Designing a minibinder against Burkholderia immunity protein 10

The target is immunity protein 10 of a Burkholderia polymorphic toxin system.

Target sequence: MDFRFFANIVTYTFEDGVHIVGLADHDPPSSYVILQRGTEDDEQDEALGLDTYYMEVGEDGVAGYGGVASVSLQGEMLNIELSRDVAWPEGLALVTIVVCATDRLEHLKQGLTAIFASQAITLRLD

Starting binder: MKNLRIKFQMFEVYKNFGKSDSMYEARLDLLEKLIKNPKADEESRKELEDMYEEYLEEYKEYLKSQ

Predicted structure:
């Protein structure tokens, strides 16, 4: 199953040791993706599986840590391939986001790099 | 760790964009799973429970405003 939307809103922040990327159709959103990655992980974070990136996907609203196989941003097309290792809804395998806020593309690239740093995924940012 | 709440900064409205029913539901489901995780120590479980209750109250207020 493919989930596709047009992102008119793209945000990236790094505050309190946490990188957060948000993509949404509008505000408040109906379709969105939120990615988060912390820079500090303690033993409890590791035990609970919080020592990796966070991903949340609307419309139906699913959230978890890990579960991405690849991320590619080619031009304005962001494709996120999901893995079977995390309990994503059956059939959700690909999230495709057309970035309409093109003035945010460089910030988006910075955020995606930070989110997926040192992760065992294929990351391609053109 | 003393900054467990930092792992849930995406819960803040003005960090990204406004909220929706699906956001509240997805995030409460995640907190519930973590609360039930046997690897959570007492301090972490208590903090997760506090976050769950706070967010559930926020969700109830959100629903009243819709």
């Amino acid at each position: 199953m493919d989930f596709r939307f047009f992102a008119n809103i793209v945000t990236y922040t790094f505050e309190d040791g946490v990188h957060i990327v948000g993509l949404a159709d509008h505000d408040p959103p109906s379709s969105y993706v939120i990615l988060q990655r912390g820079t500090e992980d303690d033993e409890q974070d590791e035990a609970l599986g919080l020592d990796t990136y966070y991903m949340e996907v609307g419309e139906d609203g699913v959230a978890g840590y890990g579960g991405v196989a690849s991320v590619s941003l080619q031009g304005e097309m962001l494709n996120i391939e999901l893995s079977r290792d995390v309990a994503w809804p059956e059939g959700l395998a690909l999230v495709t986001i057309v970035v309409c806020a093109t003035d945010r593309l460089e910030h988006l690239k910075q955020g995606l790099t930070a989110i997926f740093a040192s992760q065992a995924i294929t990351l391609r940012l053109d | 760790m003393k900054n467990l709440r930092i792992k849930f900064q995406m819960f803040e409205v003005y960090k990204n964009f406004g909220k929706s029913d699906s956001m509240y539901e997805a995030r409460l489901d995640l907190l519930e799973k973590l609360i039930k995780n046997p690897k959570a120590d007492e301090e972490s479980r208590k903090e997760l429970e506090d976050m769950y209750e706070e967010y559930l109250e926020e969700y109830k207020e959100y629903l009243k405003s819709q």

All structures and effects described here are computed predictions, and none has been confirmed by experiment.

1. What happens when binder Met10 changes to Gln and Met23 to Tyr? In the starting design, Met10 touches target Tyr54 and hydrogen-bonds through its backbone to Gln36, while Met23 rests on target Pro29 and Tyr32. The mutant is far less likely to bind, by the model. Gln10 moves to target Val18, and Tyr23 makes little contact. Both sites lose their partners, so either edit could be responsible.

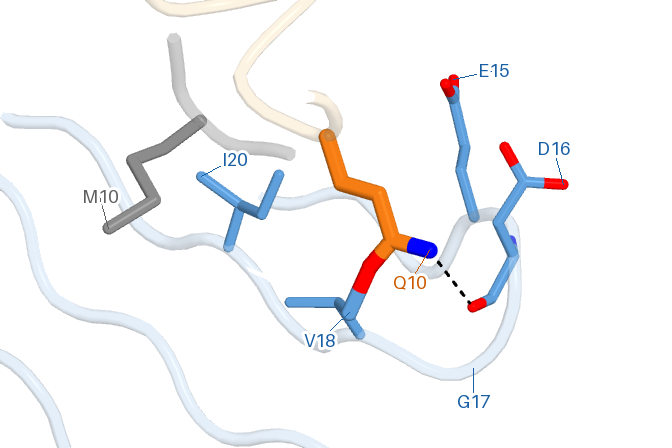
Met10 to Gln, with the old side chain gray, the new one orange and target residues, including Asp16, Val18 and Ile20, blue. These views use one predicted model apiece and draw its polar contacts as dashes; the description keeps to bonds found in a majority of the models.

2. How does the binder respond to Leu34 to Glu with Leu48 to Tyr? In the parent sequence, meaning the best design so far, Leu34 lies against target Leu50, and binder Leu48 grazes the target's own Leu48. The pair is predicted to be severely damaging. No reliable pose emerges, so a penalty for placing charge beside a hydrophobic residue is only a guess.

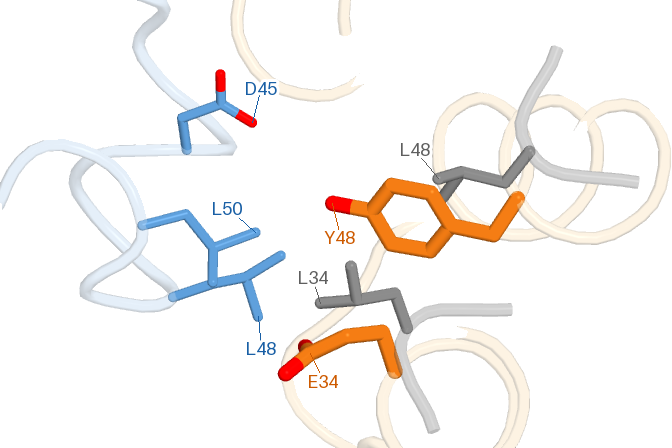
Leu34 to Glu and Leu48 to Tyr, with target Asp45, Leu48 and Leu50.

3. What does Ala26 to Trp do in the binder's second helix, where alanine sits against target Gly61 and Val62? A weaker binder is expected. Trp26 keeps both contacts and hydrogen-bonds to the Gly61 backbone, but binder Phe17 and Met23 each lose some packing. The large ring may displace its neighbours.

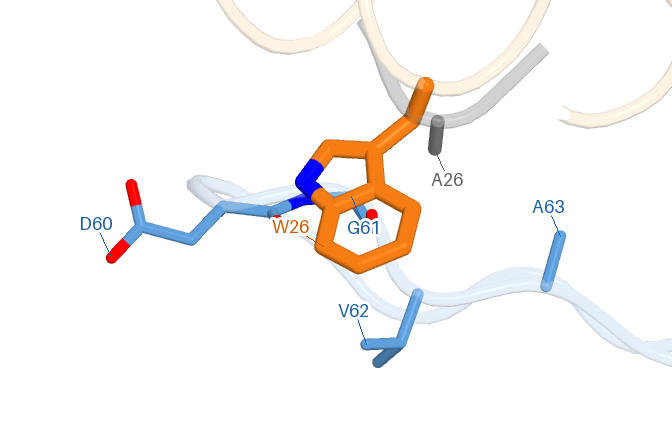
Ala26 to Trp, with target Gly61 and Val62.

4. What follows from Met23 to Leu with Arg27 to Asn? Met23 contacts target Pro29 and Tyr32, and Arg27 forms a salt bridge with target Glu56. By the model, binding becomes less likely. The pose shifts, with Leu23 against target Glu56 and Asn27 hydrogen-bonded to target Tyr54. Losing the charge pair may contribute, though neither edit is tested alone.

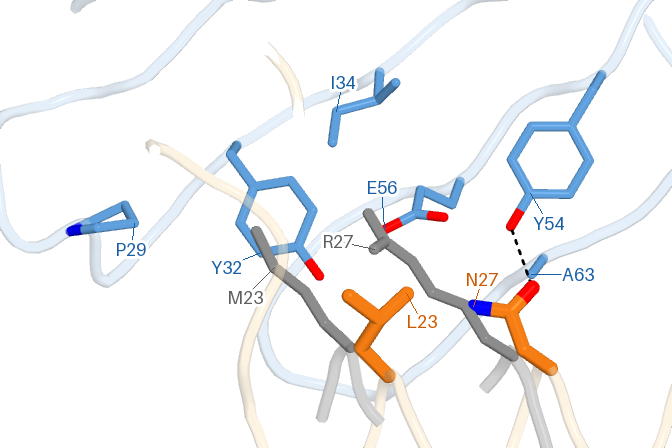
Met23 to Leu and Arg27 to Asn, with target Pro29, Tyr32, Tyr54 and Glu56.

5. Does Ile6 to Val matter, given that this first-helix residue leans on target Val18? The edit is predicted to be tolerated, without a gain, and the parent sequence stays. Val6 only skims the target, suggesting that close packing on Val18 is dispensable.

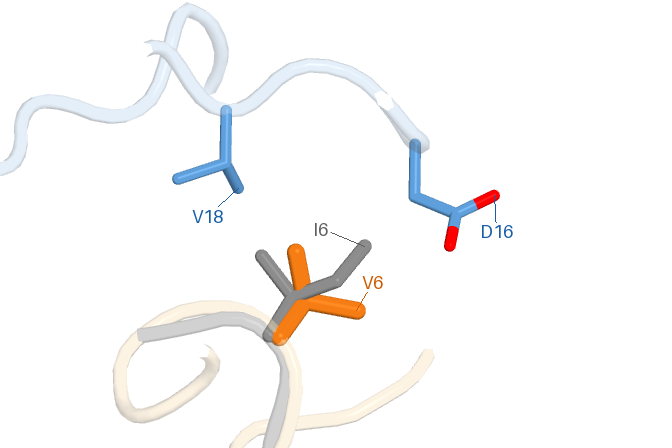
Ile6 to Val, with target Asp16 and Val18.

6. How do Lys7 to Arg and Met23 to Leu fare together? Lys7 pairs with target Asp41 and hydrogen-bonds to Gln36, Glu40, Leu50 and Tyr65; Met23 touches target Pro29 and Tyr32. This mutant is expected to be a weaker binder. Arg7 forms salt bridges with target Asp41 and Asp45 but keeps only the Glu40 hydrogen bond, and Leu23 meets target Tyr32 and Glu56. Positive charge alone may not suffice at position 7, although Leu23 could also be responsible.

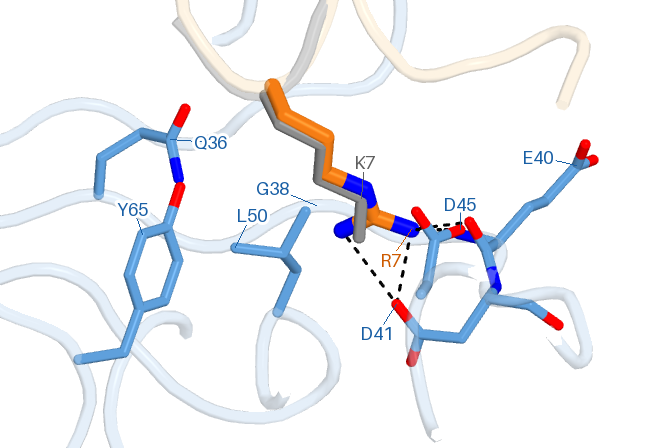
Lys7 to Arg, with target Glu40, Asp41, Asp45 and Leu50.

7. What about Met10 to Leu with Met23 to Trp? The first methionine engages target Gln36 and Tyr54, the second Pro29 and Tyr32. The model makes binding much less likely. Leu10 moves to target Val18, and Trp23 hydrogen-bonds to target Glu56. As in mutant 1, an aromatic residue at 23 accompanies a displaced residue 10, hinting at crowding without isolating the cause.

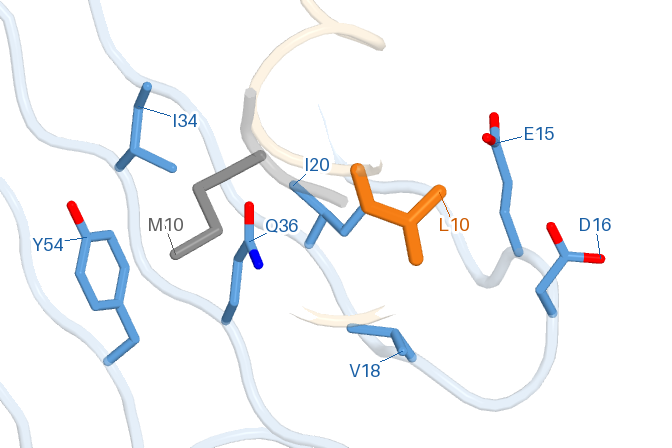
Met10 to Leu, with target Val18, Gln36 and Tyr54.

8. What comes of Phe17 to Trp with Ser22 to Lys? Phe17, in a binder loop, contacts target Gly22, Leu23, Ala24, Asp27, Pro29, Tyr32 and Ile34; Ser22 hydrogen-bonds to the backbone of target Glu59. The pair is predicted to be advantageous, and both edits enter the parent sequence. Trp17 keeps every partner except Asp27, Lys22 makes little contact, and binder Gln9 and Val13 now reach target Ile20. The larger ring may cover its mostly nonpolar patch better, but the edits share the credit.

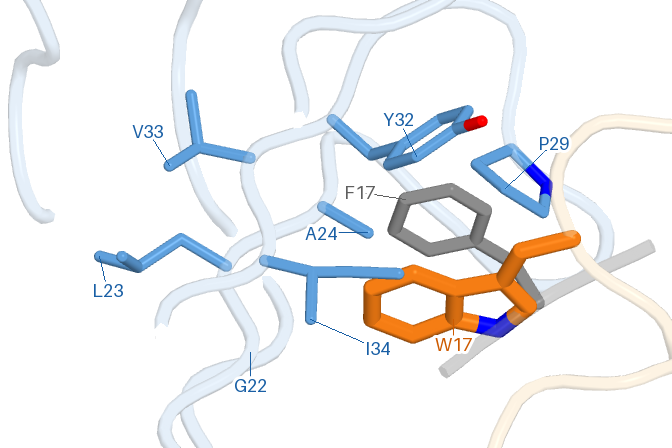
Phe17 to Trp, with target Ala24, Pro29, Tyr32 and Ile34.

9. What is the effect of Lys2 to Arg with Ser20 to Arg? These binder loop residues only brush target Asp42 and Glu59, respectively. A far weaker binder is expected. Neither arginine finds a lasting partner, the binder shifts, and its Lys7 loses bonds to target Glu40 and Asp45. The sparse contacts at the edited sites do not explain the shift.

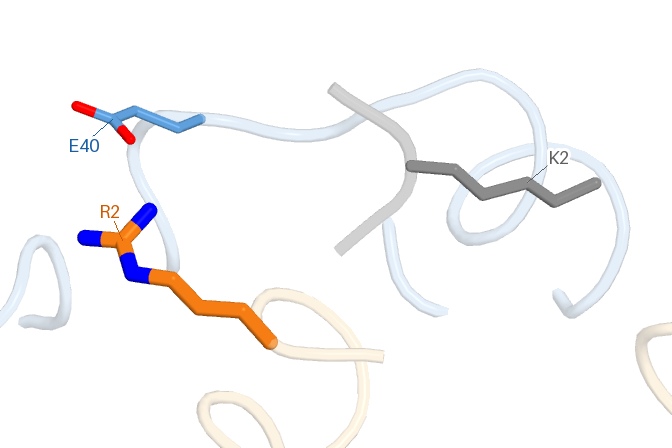
Lys2 to Arg, with target Glu40.

10. Where do Met10 to Ser and Tyr14 to Gln lead? Met10 now touches target Ile34, Gln36 and Tyr54, while Tyr14 engages target Thr11, Ile20, Gly22 and Ile34. Binding is about as likely as before, by the model, and neither edit is kept. Gln14 loses contact, but Ser10 hydrogen-bonds to target Gln36 through both backbone and side chain, and binder Phe11 reaches target Tyr54. These gains may offset the lost packing.

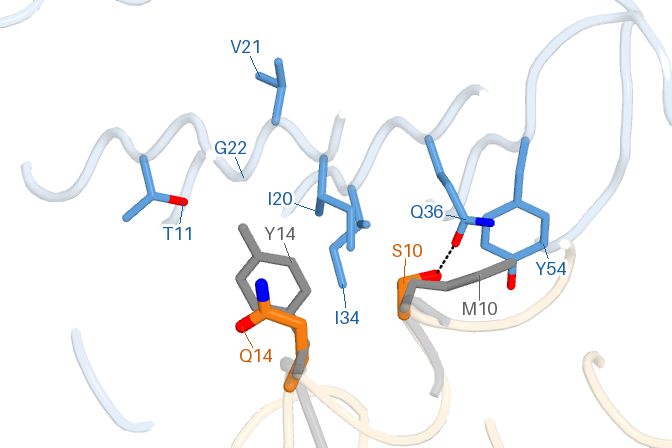
Met10 to Ser and Tyr14 to Gln, with target Thr11, Ile34, Gln36 and Tyr54.

11. How does Gln9 to Tyr play out, where glutamine rests on target Ile20? It is predicted to be tolerated, leaving the parent sequence unchanged. Tyr9 spreads across target Glu15, Val18 and Ile20 and hydrogen-bonds to Glu15 and Asp16. The new bonds may merely repay the cost of removing water from these polar groups.

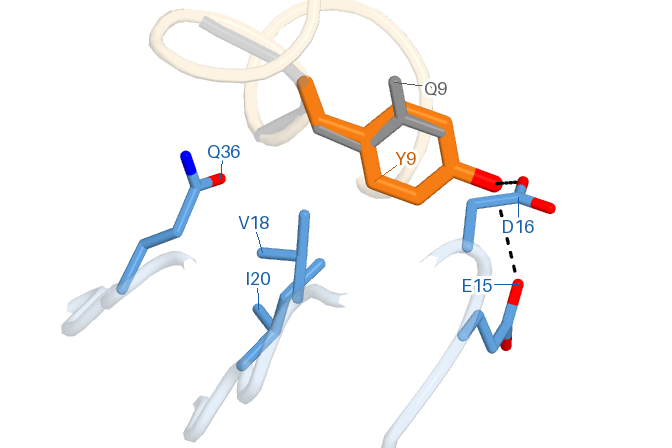
Gln9 to Tyr, with target Glu15, Asp16, Val18 and Ile20.

12. What does Met23 to Ile do alone? Met23 now lies along target Glu56, Gly58, Glu59 and Gly61. The mutant is expected to be a stronger binder and becomes the parent sequence. Ile23 retains all but Glu59, and the backbone of binder Gly18 gains a hydrogen bond to target Tyr32. A compact, less flexible side chain may sit better against this glycine-rich stretch.

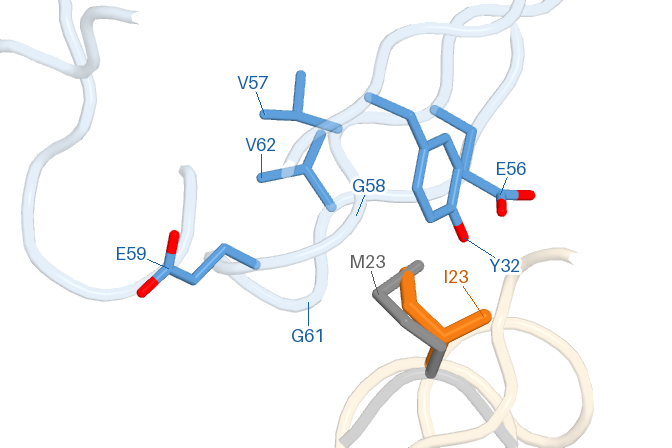
Met23 to Ile, with target Glu56, Gly58 and Gly61.

13. What results from Lys7 to Leu with Ser44 to Ala? Lys7 forms salt bridges with target Asp41 and Asp45 amid its hydrogen bonds, and Ser44 hydrogen-bonds to target Gln44. The combination is predicted to be highly damaging. Leu7 settles against target Tyr54 and Tyr65, and Ala44 simply touches Gln44. Leaving the acidic site without a positive partner is a likely cause, though both edits remove polar bonds.

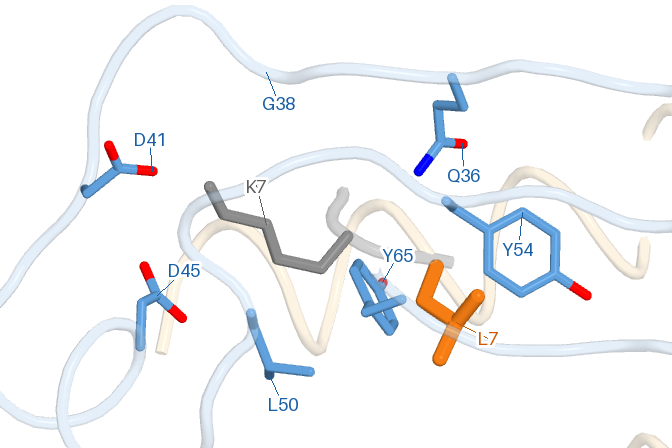
Lys7 to Leu, with target Asp41, Asp45, Tyr54 and Tyr65.

14. Does Ser20 to Glu make a difference, when the serine only grazes target Gly58? By the model, this mutant is far less likely to bind. Glu20 has no stable partner, and the pose shifts, as it does in mutant 9. With opposite charges giving similar results, serine may matter for the shape of the binder's loop.

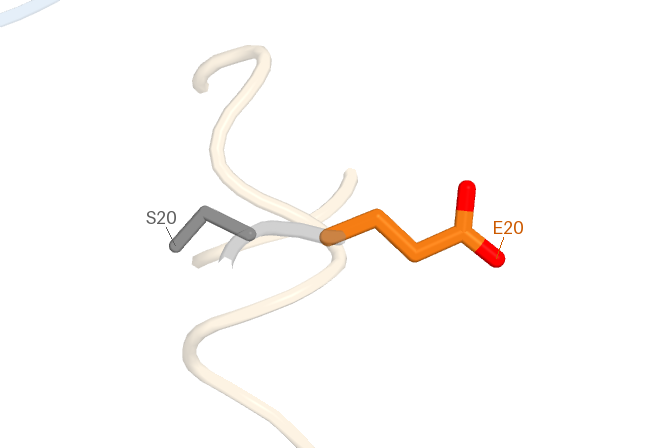
Ser20 to Glu, with the old binder overlaid on the new pose and no target residue close enough to draw.

15. What happens with Leu30 to Asn, where leucine contacts target Tyr54 and Gly64? The result is expected to be a much weaker binder. Asn30 touches only target Ala63. A short polar side chain probably covers this surface poorly, and asparagine is also less suited to a helix.

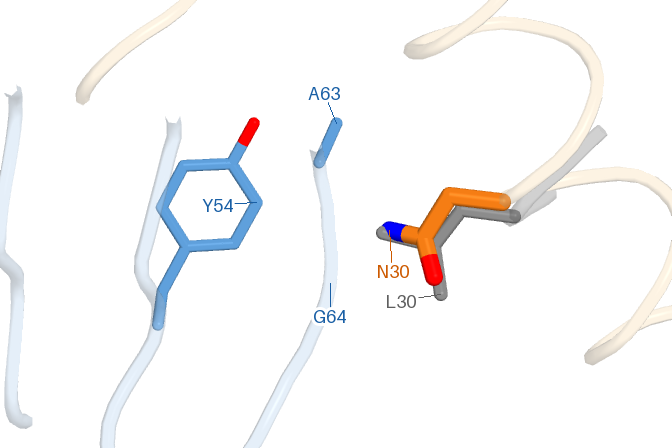
Leu30 to Asn, with target Tyr54, Ala63 and Gly64.

16. How do Trp17 to Tyr and Asn37 to Ile compare with the parent sequence? Trp17 spans its patch around target Ala24 and Tyr32, and Asn37 touches target Leu48. Together they are predicted to be very damaging. Ile37 keeps its partner, whereas Tyr17 loses target Gly22 and Leu23. Reduced coverage by the smaller ring is plausible, though Ile37 may contribute.

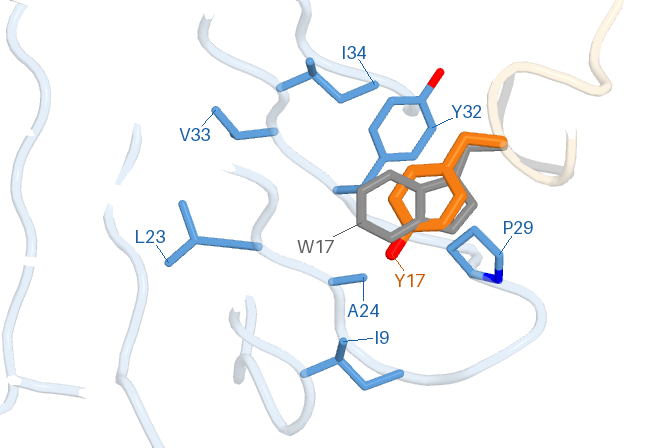
Trp17 to Tyr, with target Leu23, Ala24, Pro29 and Tyr32.

17. What do Ile6 to Leu and Asp41 to Thr change? Ile6 touches target Val18, and the backbones of binder Ile6 and Asp41 hydrogen-bond to target Gln36 and Gln44, respectively. A binder of similar strength is expected, and the edits are not kept. Leu6 moves to target Asp16, but both backbone bonds survive, which may explain the tolerance.

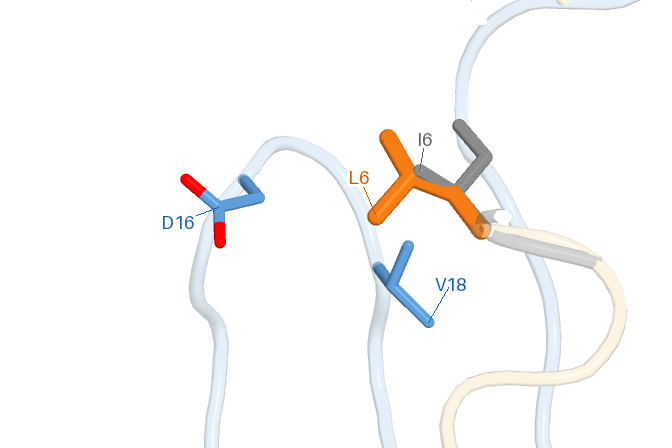
Ile6 to Leu, with target Asp16 and Val18.

18. What about Lys2 to Tyr with Phe11 to Trp? Lys2 rests on target Asp42, while Phe11 has no consistent partner. The mutant is more likely to bind, by the model, and both edits are carried forward. Tyr2 lies against target Asp42 and Asp45, hydrogen-bonding to the latter, and Trp11 hydrogen-bonds to target Tyr54. Either or both of these aromatic hydrogen-bond donors could account for the gain.

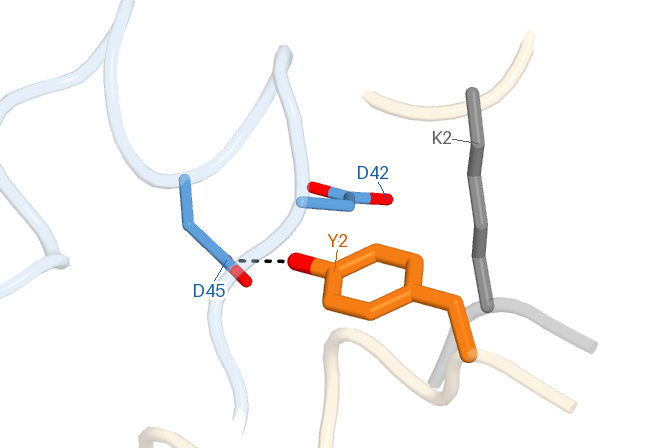
Lys2 to Tyr, with target Asp42 and Asp45.

19. How does the binder take Leu30 to Met with Leu48 to Ile? Leu30 now contacts target Gly64, and binder Leu48 hardly reaches the target. The pair is predicted to be damaging. Met30 moves to target Tyr54 and Tyr65, Ile48 stays peripheral, and binder Tyr2 and Ile6 lose hydrogen bonds to target Asp45 and Gln36. Those distant losses may outweigh the new packing.

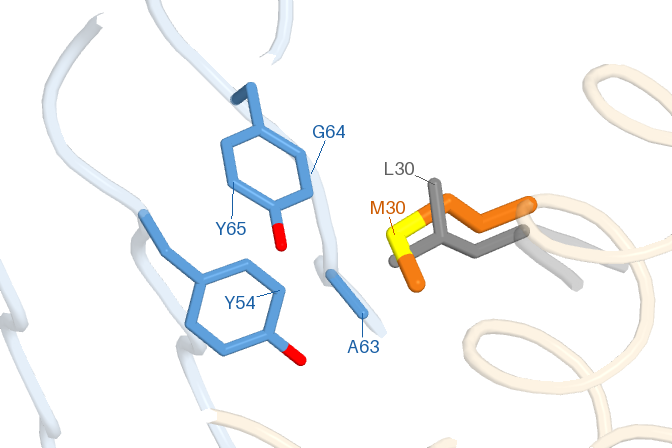
Leu30 to Met, with target Tyr54, Gly64 and Tyr65.

The best design is mutant 18, which carries Lys2 to Tyr, Phe11 to Trp, Phe17 to Trp, Ser22 to Lys and Met23 to Ile. Its interface is confidently modelled, and it is expected to be a far stronger binder than the starting design.

Final binder: MYNLRIKFQMWEVYKNWGKSDKIYEARLDLLEKLIKNPKADEESRKELEDMYEEYLEEYKEYLKSQ

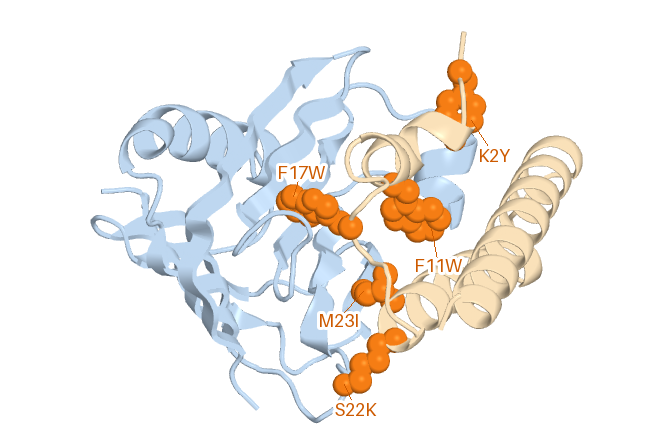
The final complex, with the target pale blue, the binder pale orange and the side chains that differ from the start as orange spheres.

The predictions favor a binder that serves both the target's acidic site and its nonpolar strand surface. That means lysine at binder position 7, between target Asp41 and Asp45, and a broad aromatic residue, tryptophan, at 17. Along the second helix they favor compact isoleucine at 23, arginine at 27 opposite target Glu56, and leucines at 30 and 34. Tyrosine at 2 and tryptophan at 11 add hydrogen bonds. Of these preferences, only those at 23 and 30 rest on single edits; the rest are inferred from pairs.

Binder positions 6, 9 and 41 accept some variation, as do 10 and 14 when changed together to serine and glutamine. The predictions argue against great bulk at 26, a short polar residue at 30, a charged replacement for Ser20 and, less certainly, aromatic residues at 23. They also suggest judging each edit across the whole interface, since a residue with almost no target contact can still alter how the binder sits.